Q: The target is a YqzH family protein from Bacillaceae.

Target sequence: MDHTFLAKLIAQVSKSYTHGETLPLTNEEEQQLIHTIREQQRAEPTSDLIDIIHDVVYRFFTDQPD

Starting antibody Fv, numbered sequentially along each chain: VH: QVQLVQSGAEVKKPGSSVKVSCKASGGTFSNILISWVRQAPGQGLEWMGWITIKKGFTNYAQKFQGRVIITADESSNTAYMELNSLKSEDTAVYYCAKIALERSPEYIGVFHTWLDIWGQGTMVTVSS VL: DIVLTQTPLSLPVSLGDQASISCRSSQSLLLSDGNNYLHWYLQKPGQSPKLLIYKASNRYSGVPDRFSGSGSGTDFTLKISRVEAEDLGVYFCSQNNLQNPQTFGAGTKLELK

Backbone model:
Amino acid sequence: MDHTFLAKLIAQVSKSYTHGETLPLTNEEEQQLIHTIREQQRAEPTSDLIDIIHDVVYRFFTDQPD
Amino acid sequence: QVQLVQSGAEVKKPGSSVKVSCKASGGTFSNILISWVRQAPGQGLEWMGWITIKKGFTNYAQKFQGRVIITADESSNTAYMELNSLKSEDTAVYYCAKIALERSPEYIGVFHTWLDIWGQGTMVTVSS
Amino acid sequence: DIVLTQTPLSLPVSLGDQASISCRSSQSLLLSDGNNYLHWYLQKPGQSPKLLIYKASNRYSGVPDRFSGSGSGTDFTLKISRVEAEDLGVYFCSQNNLQNPQTFGAGTKLELK
């Protein structure tokens, strides 16, 4: 999966959570999210990528486990 | 069962600020999310923002952006809502409410949230 | 923002009547799991709101089974099969998914004739 494509989608999905006082994602946070998305996609190869991105981003910003 | 207890009523002058506290007690407190909602006399409910108590991540309603500051203290399981530059139209009961969160067991990326426990409310009166 | 329109705004009843309250959303609240992020709250006189129904049709713990929620997408209904005195107050529908501003309907006041 293209890194630049994933980074753009993560940024787009993240916008709904970064409106408040939250700073933009750091490079380290972006890399962490990309890694998590790739791991989850490998584990769930039939799931839509956009659904995986929403799941990972949601859990990151809401401090939810797993 | 989680309970939310808010600070007492306040009377304020226009142009001042108010800070309302909301302490969560009982139950498990990891990953608690708190929403702030106000209700002017005889009016409906108006969302102000939410916060994660652990990380302190905030999301504010556009109407209050720049005037509201929501903070949290994880060690005391307390959220705070500060509203600055008060006007008479800010006279309201201010509620905190716990956001219940459910991850869909079968549908990736699907979450549901609702407000399951509400504080008792804090009346803030702004008058000259 | 998602606008929720409740009808009626005032609902006079006699005790024992069936009551029905409508909530209409400006956009679909249906998610891909078949559930809707539409919730119902009751605010009794002098009290804070309390959850009645979550995800359109699920009764919260301790809520009597005379309360039922139904609907999907943009149209939702709360029914009370036999109104009791403790049911009087203002009913609010609300949507919440943390990715949008939380919004509430204007409320429906259930009151005695």
């Amino acid at each position: 999966m293209d890194h630049t494509f994933l980074a753009k989608l993560i940024a787009q999905v993240s916008k709904s959570y970064t409106h408040g006082e939250t700073l933009p994602l750091t490079n380290e946070e972006e890399q962490q999210l990309i890694h998590t998305i790739r791991e989850q996609q490998r584990a769930e190869p039939t799931s839509d990528l956009i659904d995986i991105i929403h799941d990972v981003v949601y859990r990151f910003f809401t401090d939810q486990p797993d | 069962q989680v309970q939310l207890v808010q600070s007492g009523a306040e009377v304020k002058k226009p142009g001042s600020s108010v800070k309302v506290s909301c302490k969560a007690s009982g139950g498990t407190f990891s990953n608690i999310l708190i929403s702030w909602v106000r209700q002017a006399p005889g009016q409906g409910l108006e969302w102000m923002g939410w916060i994660t108590i652990k990380k302190g991540f905030t999301n504010y309603a556009q109407k209050f952006q720049g005037r509201v500051i929501i903070t949290a203290d994880e060690s005391s399981n307390t959220a705070y809502m500060e509203l600055n530059s008060l006007k008479s139209e800010d006279t309201a009961v201010y509620y905190c409410a716990k956001i219940a969160l459910e991850r869909s067991p079968e549908y990736i990326g699907v979450f549901h949230t609702w407000l399951d426990i509400w504080g008792q409310g804090t009346m803030v009166t702004v008058s000259s | 923002d998602i606008v929720l329109t409740q009808t009626p705004l005032s609902l006079p009843v006699s005790l024992g009547d069936q009551a029905s309250i409508s909530c209409r959303s400006s956009q679909s609240l249906l998610l891909s799991d078949g559930n809707n992020y539409l919730h119902w709250y009751l605010q009794k006189p002098g009290q804070s709101p309390k959850l009645l129904i979550y995800k359109a049709s699920n009764r919260y713990s301790g809520v009597p089974d005379r309360f039922s929620g139904s609907g999907s997408g943009t149209d939702f209904t709360l029914k009370i099969s036999r109104v009791e005195a403790e049911d009087l107050g203002v009913y609010f529908c609300s949507q919440n998914n943390l990715q949008n501003p939380q919004t509430f309907g204007a409320g429906t006041k259930l009151e005695l004739k």

All structures and changes in binding here come from computation, not from measurement.

The first design makes two heavy-chain replacements, H:T58S and H:G109A. How does it fare?

A: It ranks lower than the start, which remains the current lead. H:Thr58 only grazes target Tyr17, and H:Gly109 lies lightly against target Asp51, His54 and Asp55. The variant cannot be placed reliably, so its contacts are unknown. Alanine may restrict a loop shape that glycine allows.

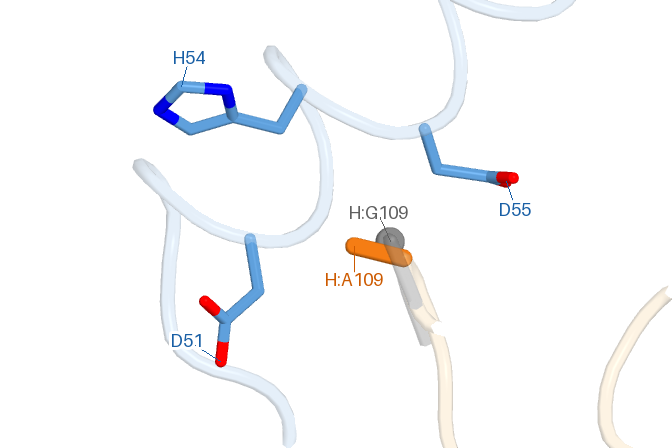
H:G109A beside target Asp51, His54 and Asp55, with the old residue in gray, the new in orange and the target's residues in blue. Dashes in these pictures mark polar contacts in a single prediction; a bond that most other predictions lack is treated as absent in the text.

Q: What about H:F57Y with H:F111G?

A: That pair is expected to hurt badly. H:Phe57 in CDR-H2 rests on target Tyr17 and Phe61, while H:Phe111 in CDR-H3 covers target Asp55, Tyr58 and Arg59. No dependable complex emerges afterward. Removing a whole ring plausibly leaves a gap, though the added hydroxyl at H:57 could also contribute.

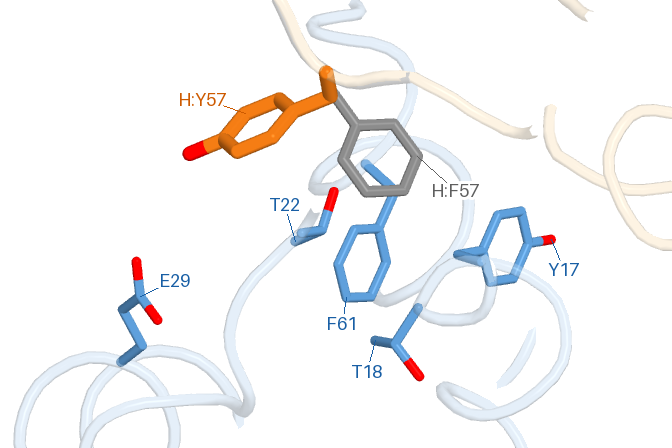
H:F57Y laid onto the earlier design's pose, near target Tyr17 and Phe61.

Q: And adding charges through H:F57D, H:I108K and H:G109K?

A: This ranks far lower, so the start stays. H:Ile108 originally touches target Glu44, Asp51, Ile52 and Asp55. Lysines might seem suited to that acidic patch, but the design also trades the aromatic H:Phe57 for a small acid and gives up a flexible glycine. With no trustworthy arrangement to inspect, the cause stays open.

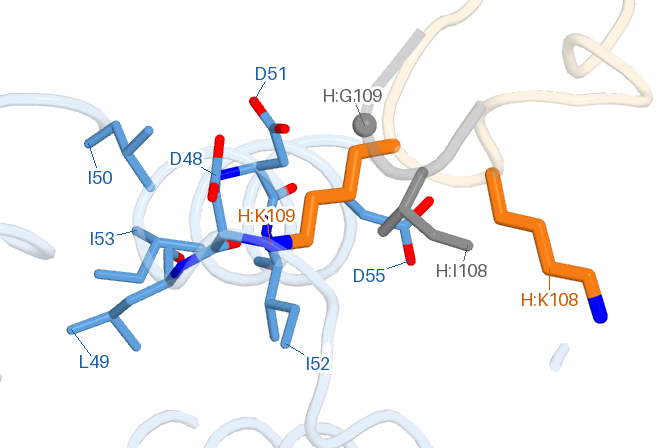
H:I108K and H:G109K overlaid on the earlier pose, by target Asp51, Ile52 and Asp55.

Q: How do H:I108P and H:F111Y do alongside the light-chain replacement L:Q99P?

A: They are predicted to improve binding, and all three enter the current lead. H:Tyr111 still lies against target Asp55 and Tyr58, dropping the Arg59 contact but adding a hydrogen bond to Asp55, a natural partner for a hydroxyl. H:Pro108 keeps target Asp51 and Asp55 while releasing Glu44 and Ile52. In CDR-L3, L:Pro99 sits against target Ser16 and Tyr17, giving up glutamine's hydrogen bond to Tyr17 and contact with Tyr58. The prolines may steady their loops, but no single replacement can take the credit.

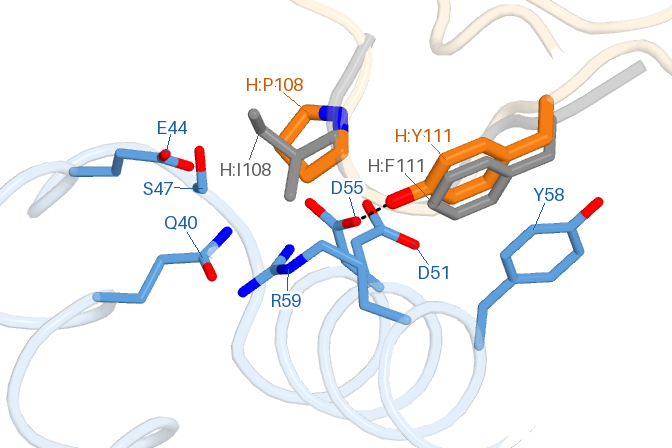
H:I108P and H:F111Y with target Asp51, Asp55, Tyr58 and Arg59.

Q: What comes of H:N31Q, H:W50Y and L:P99H?

A: The combination is predicted to be harmful. H:Gln31 in CDR-H1 keeps target Asp63 and reaches Pro65, and L:His99 hydrogen-bonds to target Ser16 and Tyr17. However, H:Tyr50 loses tryptophan's faint contact with target Phe61, and L:Leu98 leaves target Tyr58. Extra hydrogen bonds do not guarantee a higher rank.

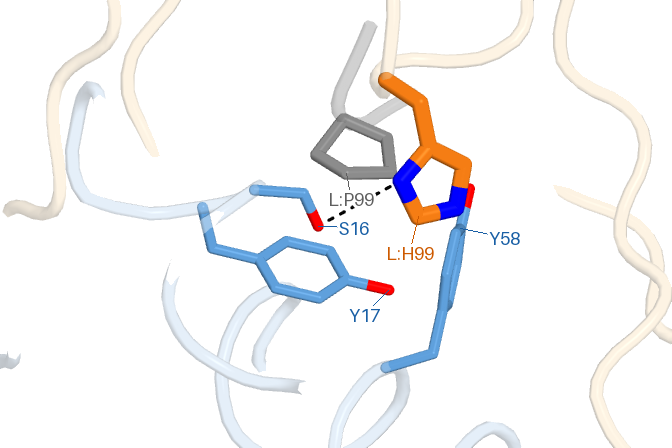
L:P99H beside target Ser16, Tyr17 and Tyr58.

Q: Suppose CDR-H3 takes H:L101V and H:P108L?

A: This design ranks higher and becomes the current lead. H:Val101 touches target Tyr58 and Gln64 just as leucine does, with a smaller side chain. H:Leu108 adds target Ile52 to proline's contacts with Asp51 and Asp55. Elsewhere, H:Lys55 settles against target Phe60 and H:Tyr111 against Arg59, while L:Leu98 loses Tyr58. The added nonpolar packing may help, but the two replacements are not separated.

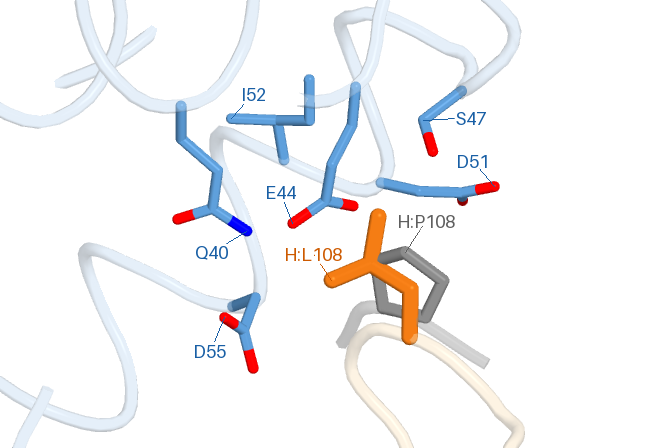
H:P108L near target Asp51, Ile52 and Asp55.

Q: What happens with H:L108P plus H:T113S?

A: Together they are predicted to boost binding, and both carry forward. The restored H:Pro108 gives up target Ile52, H:Ser113 skims target Tyr58 as threonine does, and L:Leu98 regains Tyr58. These small shifts do not clearly explain the gain. They do suggest that reaching Ile52 is dispensable, and that the previous improvement need not come from H:Leu108.

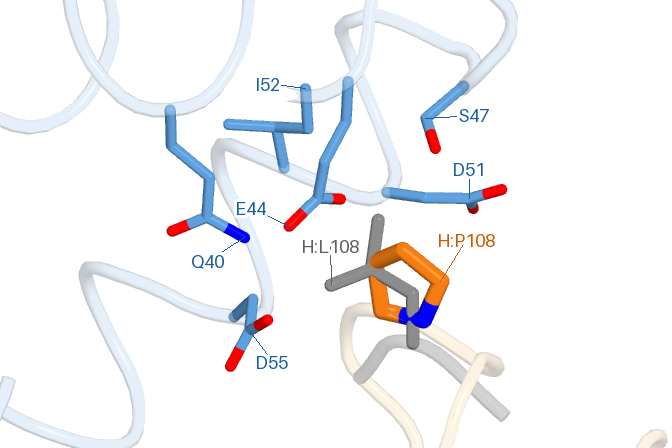
H:L108P near target Asp51, Ile52 and Asp55.

Q: How about H:F57M, H:Y111L and L:P99E?

A: Binding is predicted to diminish sharply. In the current lead, H:Phe57 meets target Phe60 and Phe61, H:Tyr111 bonds to target Asp55 and leans on Tyr58, and L:Pro99 meets target Ser16 and Tyr17. The variant finds no convincing placement. Methionine and leucine remain hydrophobic but lack flat rings, and leucine's side chain cannot donate a hydrogen bond, which may account for part of the loss.

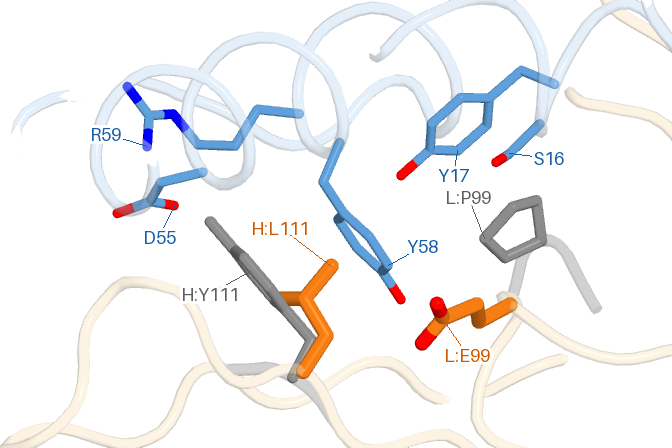
H:Y111L and L:P99E superimposed on the earlier pose, with target Ser16, Tyr17, Asp55 and Tyr58.

Q: And H:W50E, H:P108K and L:P99T?

A: They rank far below the current lead, and the new contacts cannot be read with confidence. Both prolines go, as does H:Trp50, which only brushes target Phe61 and Thr62 but may support the antibody's own loops. Again, a lysine aimed toward target Asp51 and Asp55 is not enough to carry a design.

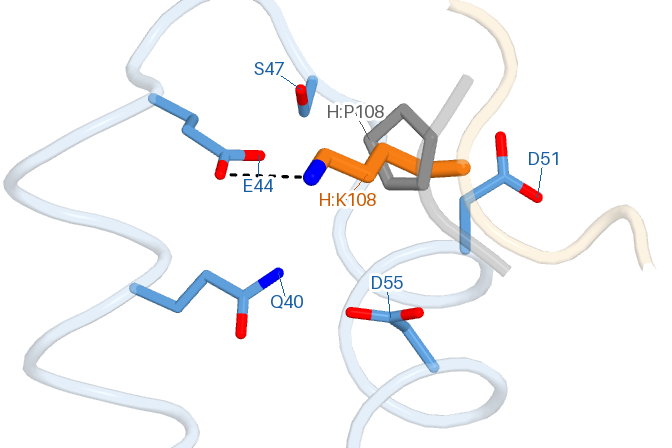
H:P108K with target Glu44, Asp51 and Asp55.

Q: What do H:T52N and H:V101I do?

A: They are expected to hurt. H:Thr52 nestles against target Thr62 and Asp63 and hydrogen-bonds to Asp63, whereas asparagine bonds to the backbone of target Phe61. The backbones of H:Lys54 and H:Lys55 also lose their bonds to Asp63. H:Ile101 adds a contact with target Thr62, but the loosened CDR-H2 grip on Asp63 probably matters more.

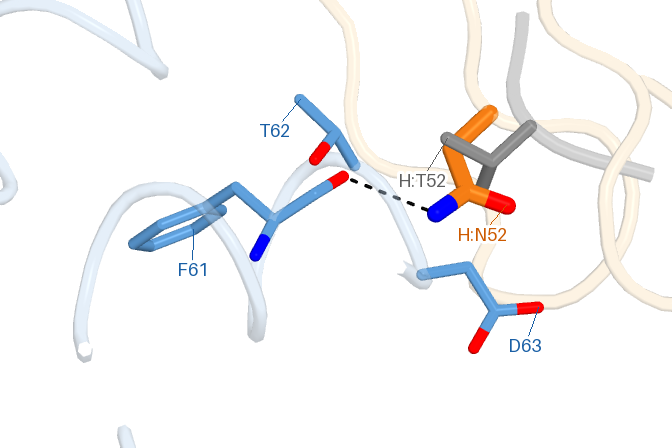
H:T52N beside target Phe61, Thr62 and Asp63.

Q: Where does a design with H:W50H and H:K54Y land?

A: Much lower in the ranking, with no reliable binding geometry. H:Lys54 bonds to target Asp63 through its backbone, which tyrosine could in principle do too. Losing a positive charge near that acid, or shrinking H:Trp50, might unsettle the region, but the contacts do not decide it.

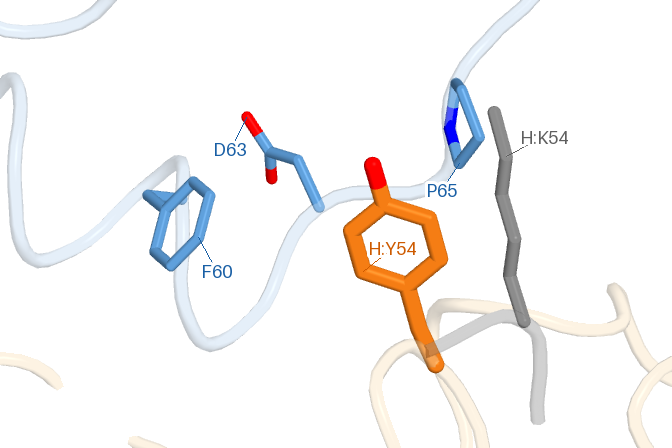
H:K54Y near target Phe60, Asp63 and Pro65.

Q: What if H:P108I and L:P99Q restore two starting residues?

A: That is predicted to impair binding. H:Ile108 recovers target Ile52, and L:Gln99 recovers its hydrogen bond to target Tyr17 and contact with Tyr58. Yet H:Thr52 and H:Lys54 lose their bonds to target Asp63, and H:Phe57 slips off Phe60. The prolines stay, favored as a pair, perhaps because they position the antibody in a way that suits CDR-H2.

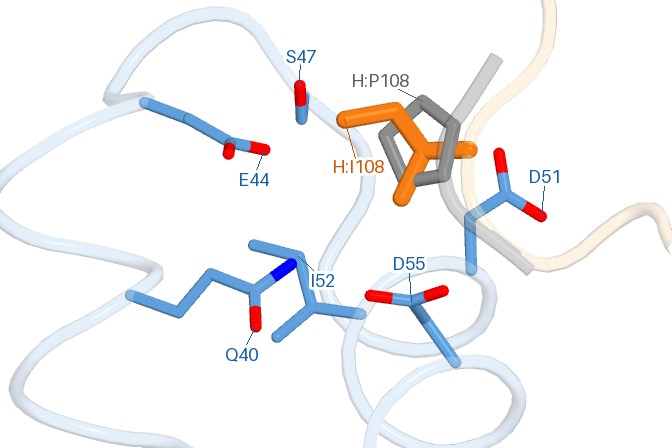
H:P108I with target Asp51, Ile52 and Asp55.

Q: How does H:L33N combine with H:G109N?

A: The pair is predicted to be very harmful. In CDR-H1, the packing of H:Leu33 against target Thr62 gives way to a hydrogen bond with that residue's backbone. H:Asn109 bonds to target Asp51, replacing glycine's backbone bond to Asp55. Meanwhile H:Pro108 loses target Asp51 and L:Pro99 loses Ser16. Polar groups must shed water to pair up, so the new bonds may not repay what is lost.

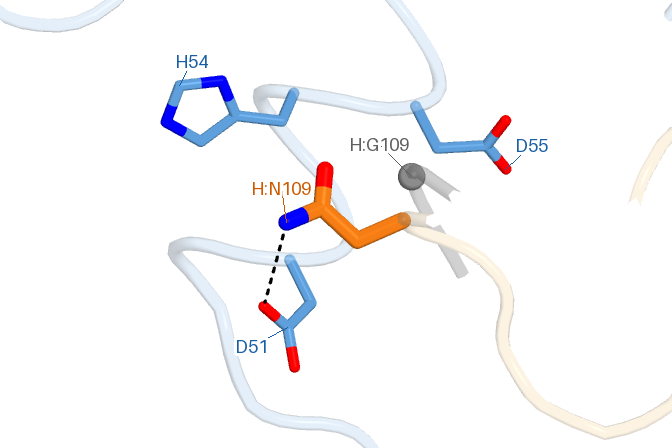
H:G109N beside target Asp51, His54 and Asp55.

Q: What about H:L33M, H:F57H and H:G109W?

A: This design ranks lower. H:Met33 preserves the contact with target Thr62, and H:His57 stays against target Phe60 and Phe61 while bonding to Asp63 and the Phe60 backbone. But H:Trp109 rests on target Asp51 without the backbone bond to Asp55, and H:Pro108 loses Asp51, possibly through crowding. The bonds from H:Lys54 to target Asp63 and from H:Lys55 to Phe60 also disappear.

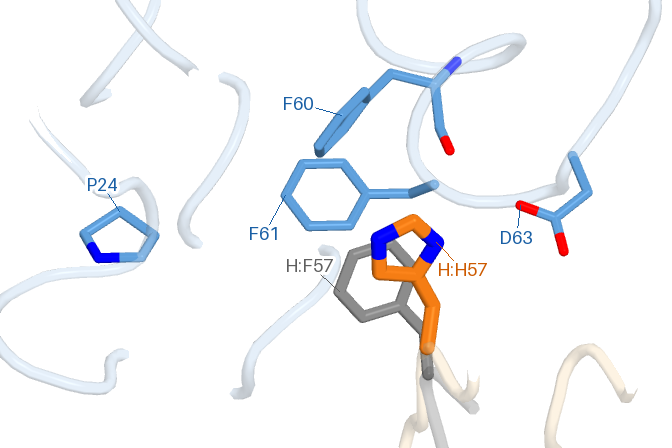
H:F57H with target Phe60, Phe61 and Asp63.

Q: And H:L33N paired with L:P99L?

A: It is expected to hurt greatly. H:Asn33 again swaps packing on target Thr62 for a bond to its backbone. L:Leu99 touches target Tyr17 and Tyr58 instead of Ser16 and Tyr17, and L:Leu98 shifts from Tyr58 to Thr62. Two steep drops sharing H:Asn33 suggest that this position prefers a nonpolar side chain, although neither isolates it.

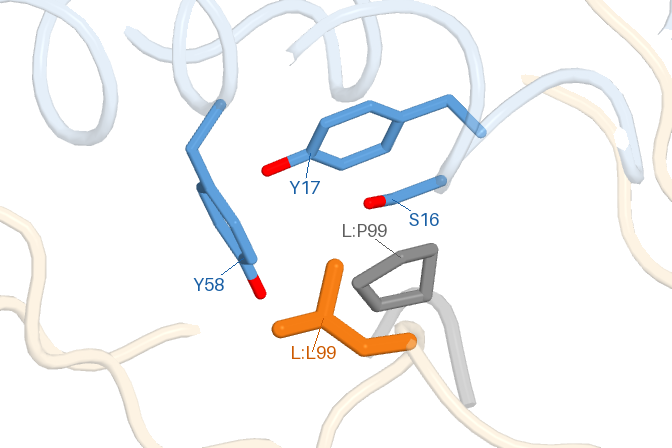
L:P99L beside target Ser16, Tyr17 and Tyr58.

Q: What is the effect of H:V101F, H:G109V and H:Y111F?

A: They are predicted to impair binding severely, leaving no credible model of the complex. H:Phe111 lacks the hydroxyl that can pair with target Asp55, and H:Val109 may distort the backbone that bonds to the same residue. A ring at H:101 could also crowd target Tyr58 and Gln64, where valine fits.

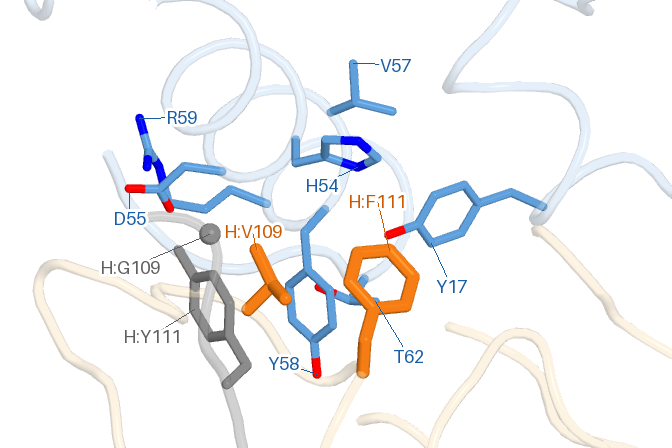
H:Y111F and H:G109V laid onto the earlier pose, near target His54, Asp55 and Tyr58.

Q: How do H:I53F and H:K55G fare in CDR-H2?

A: They rank far lower, and the antibody's position becomes uncertain. H:Ile53 hardly reaches target Asp63, but H:Lys55 lies against both Phe60 and Asp63, bonding to the backbone of the first and using its own backbone for the second. Glycine removes that side chain and may loosen the loop, while phenylalanine adds bulk nearby.

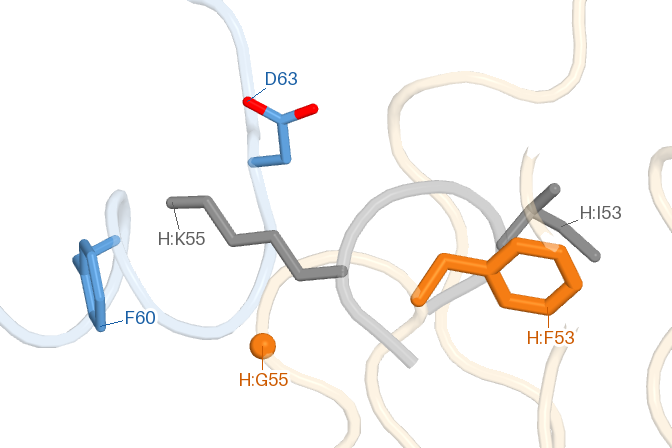
H:K55G and H:I53F with target Phe60 and Asp63.

Q: And H:L33H with H:T52E?

A: Predicted binding diminishes steeply, so the current lead stands. H:Leu33 and H:Thr52 both touch target Thr62, and the threonine bonds to Asp63. The variant has no well-defined fit. Glutamate would bring a negative charge close to Asp63, so repulsion is plausible, and histidine may suit the leucine's site poorly.

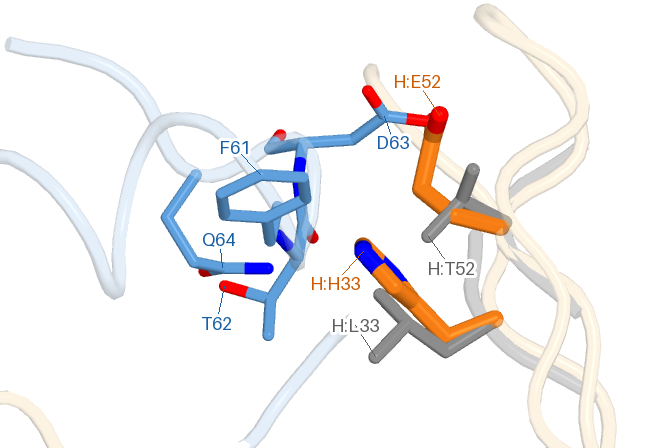
H:T52E and H:L33H overlaid on the earlier pose, by target Phe61, Thr62, Asp63 and Gln64.

Q: Which design ranks highest overall?

A: The one carrying H:L101V, H:I108P, H:F111Y, H:T113S and L:Q99P. It ranks far above the start, and its interface is predicted with confidence.

Its sequence: VH: QVQLVQSGAEVKKPGSSVKVSCKASGGTFSNILISWVRQAPGQGLEWMGWITIKKGFTNYAQKFQGRVIITADESSNTAYMELNSLKSEDTAVYYCAKIAVERSPEYPGVYHSWLDIWGQGTMVTVSS VL: DIVLTQTPLSLPVSLGDQASISCRSSQSLLLSDGNNYLHWYLQKPGQSPKLLIYKASNRYSGVPDRFSGSGSGTDFTLKISRVEAEDLGVYFCSQNNLPNPQTFGAGTKLELK

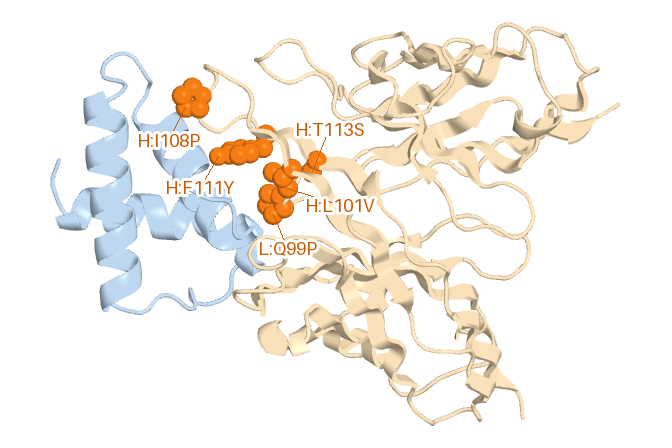
The whole final complex, with the target pale blue, the binder pale orange and the side chains that differ from the start as orange spheres.

Q: What does this target want from a binder?

A: The predictions favor hydrogen bonds to two target aspartates, with close packing around them. Asp55, on a helix, takes a salt bridge from H:Arg103, despite that residue's closeness to target Arg59, and bonds from H:Tyr111 and the backbone of H:Gly109. Target Asp63, in a loop, is held by the small, polar H:Thr52 and the backbones of H:Lys54 and H:Lys55.

Around these, the favored design sets the aromatic H:Phe57 against target Phe60 and Phe61, the nonpolar H:Leu33 against Thr62, and H:Val101, H:Tyr111 and L:Leu98 around Tyr58. Compact, rigid prolines suit H:108, beside target Asp51 and Asp55, and L:99, beside target Ser16 and Tyr17.

The predictions disfavor designs that remove the rings at H:57 or H:111, add a side chain at H:109, strip the one at H:55, make H:33 polar, lengthen H:52 or replace H:Trp50. Neither added lysines near the acidic patch nor new hydrogen bonds that displace those to Asp55 and Asp63 appear to pay off. Since every design changes several residues together, these preferences are firmer for the combinations than for any one position.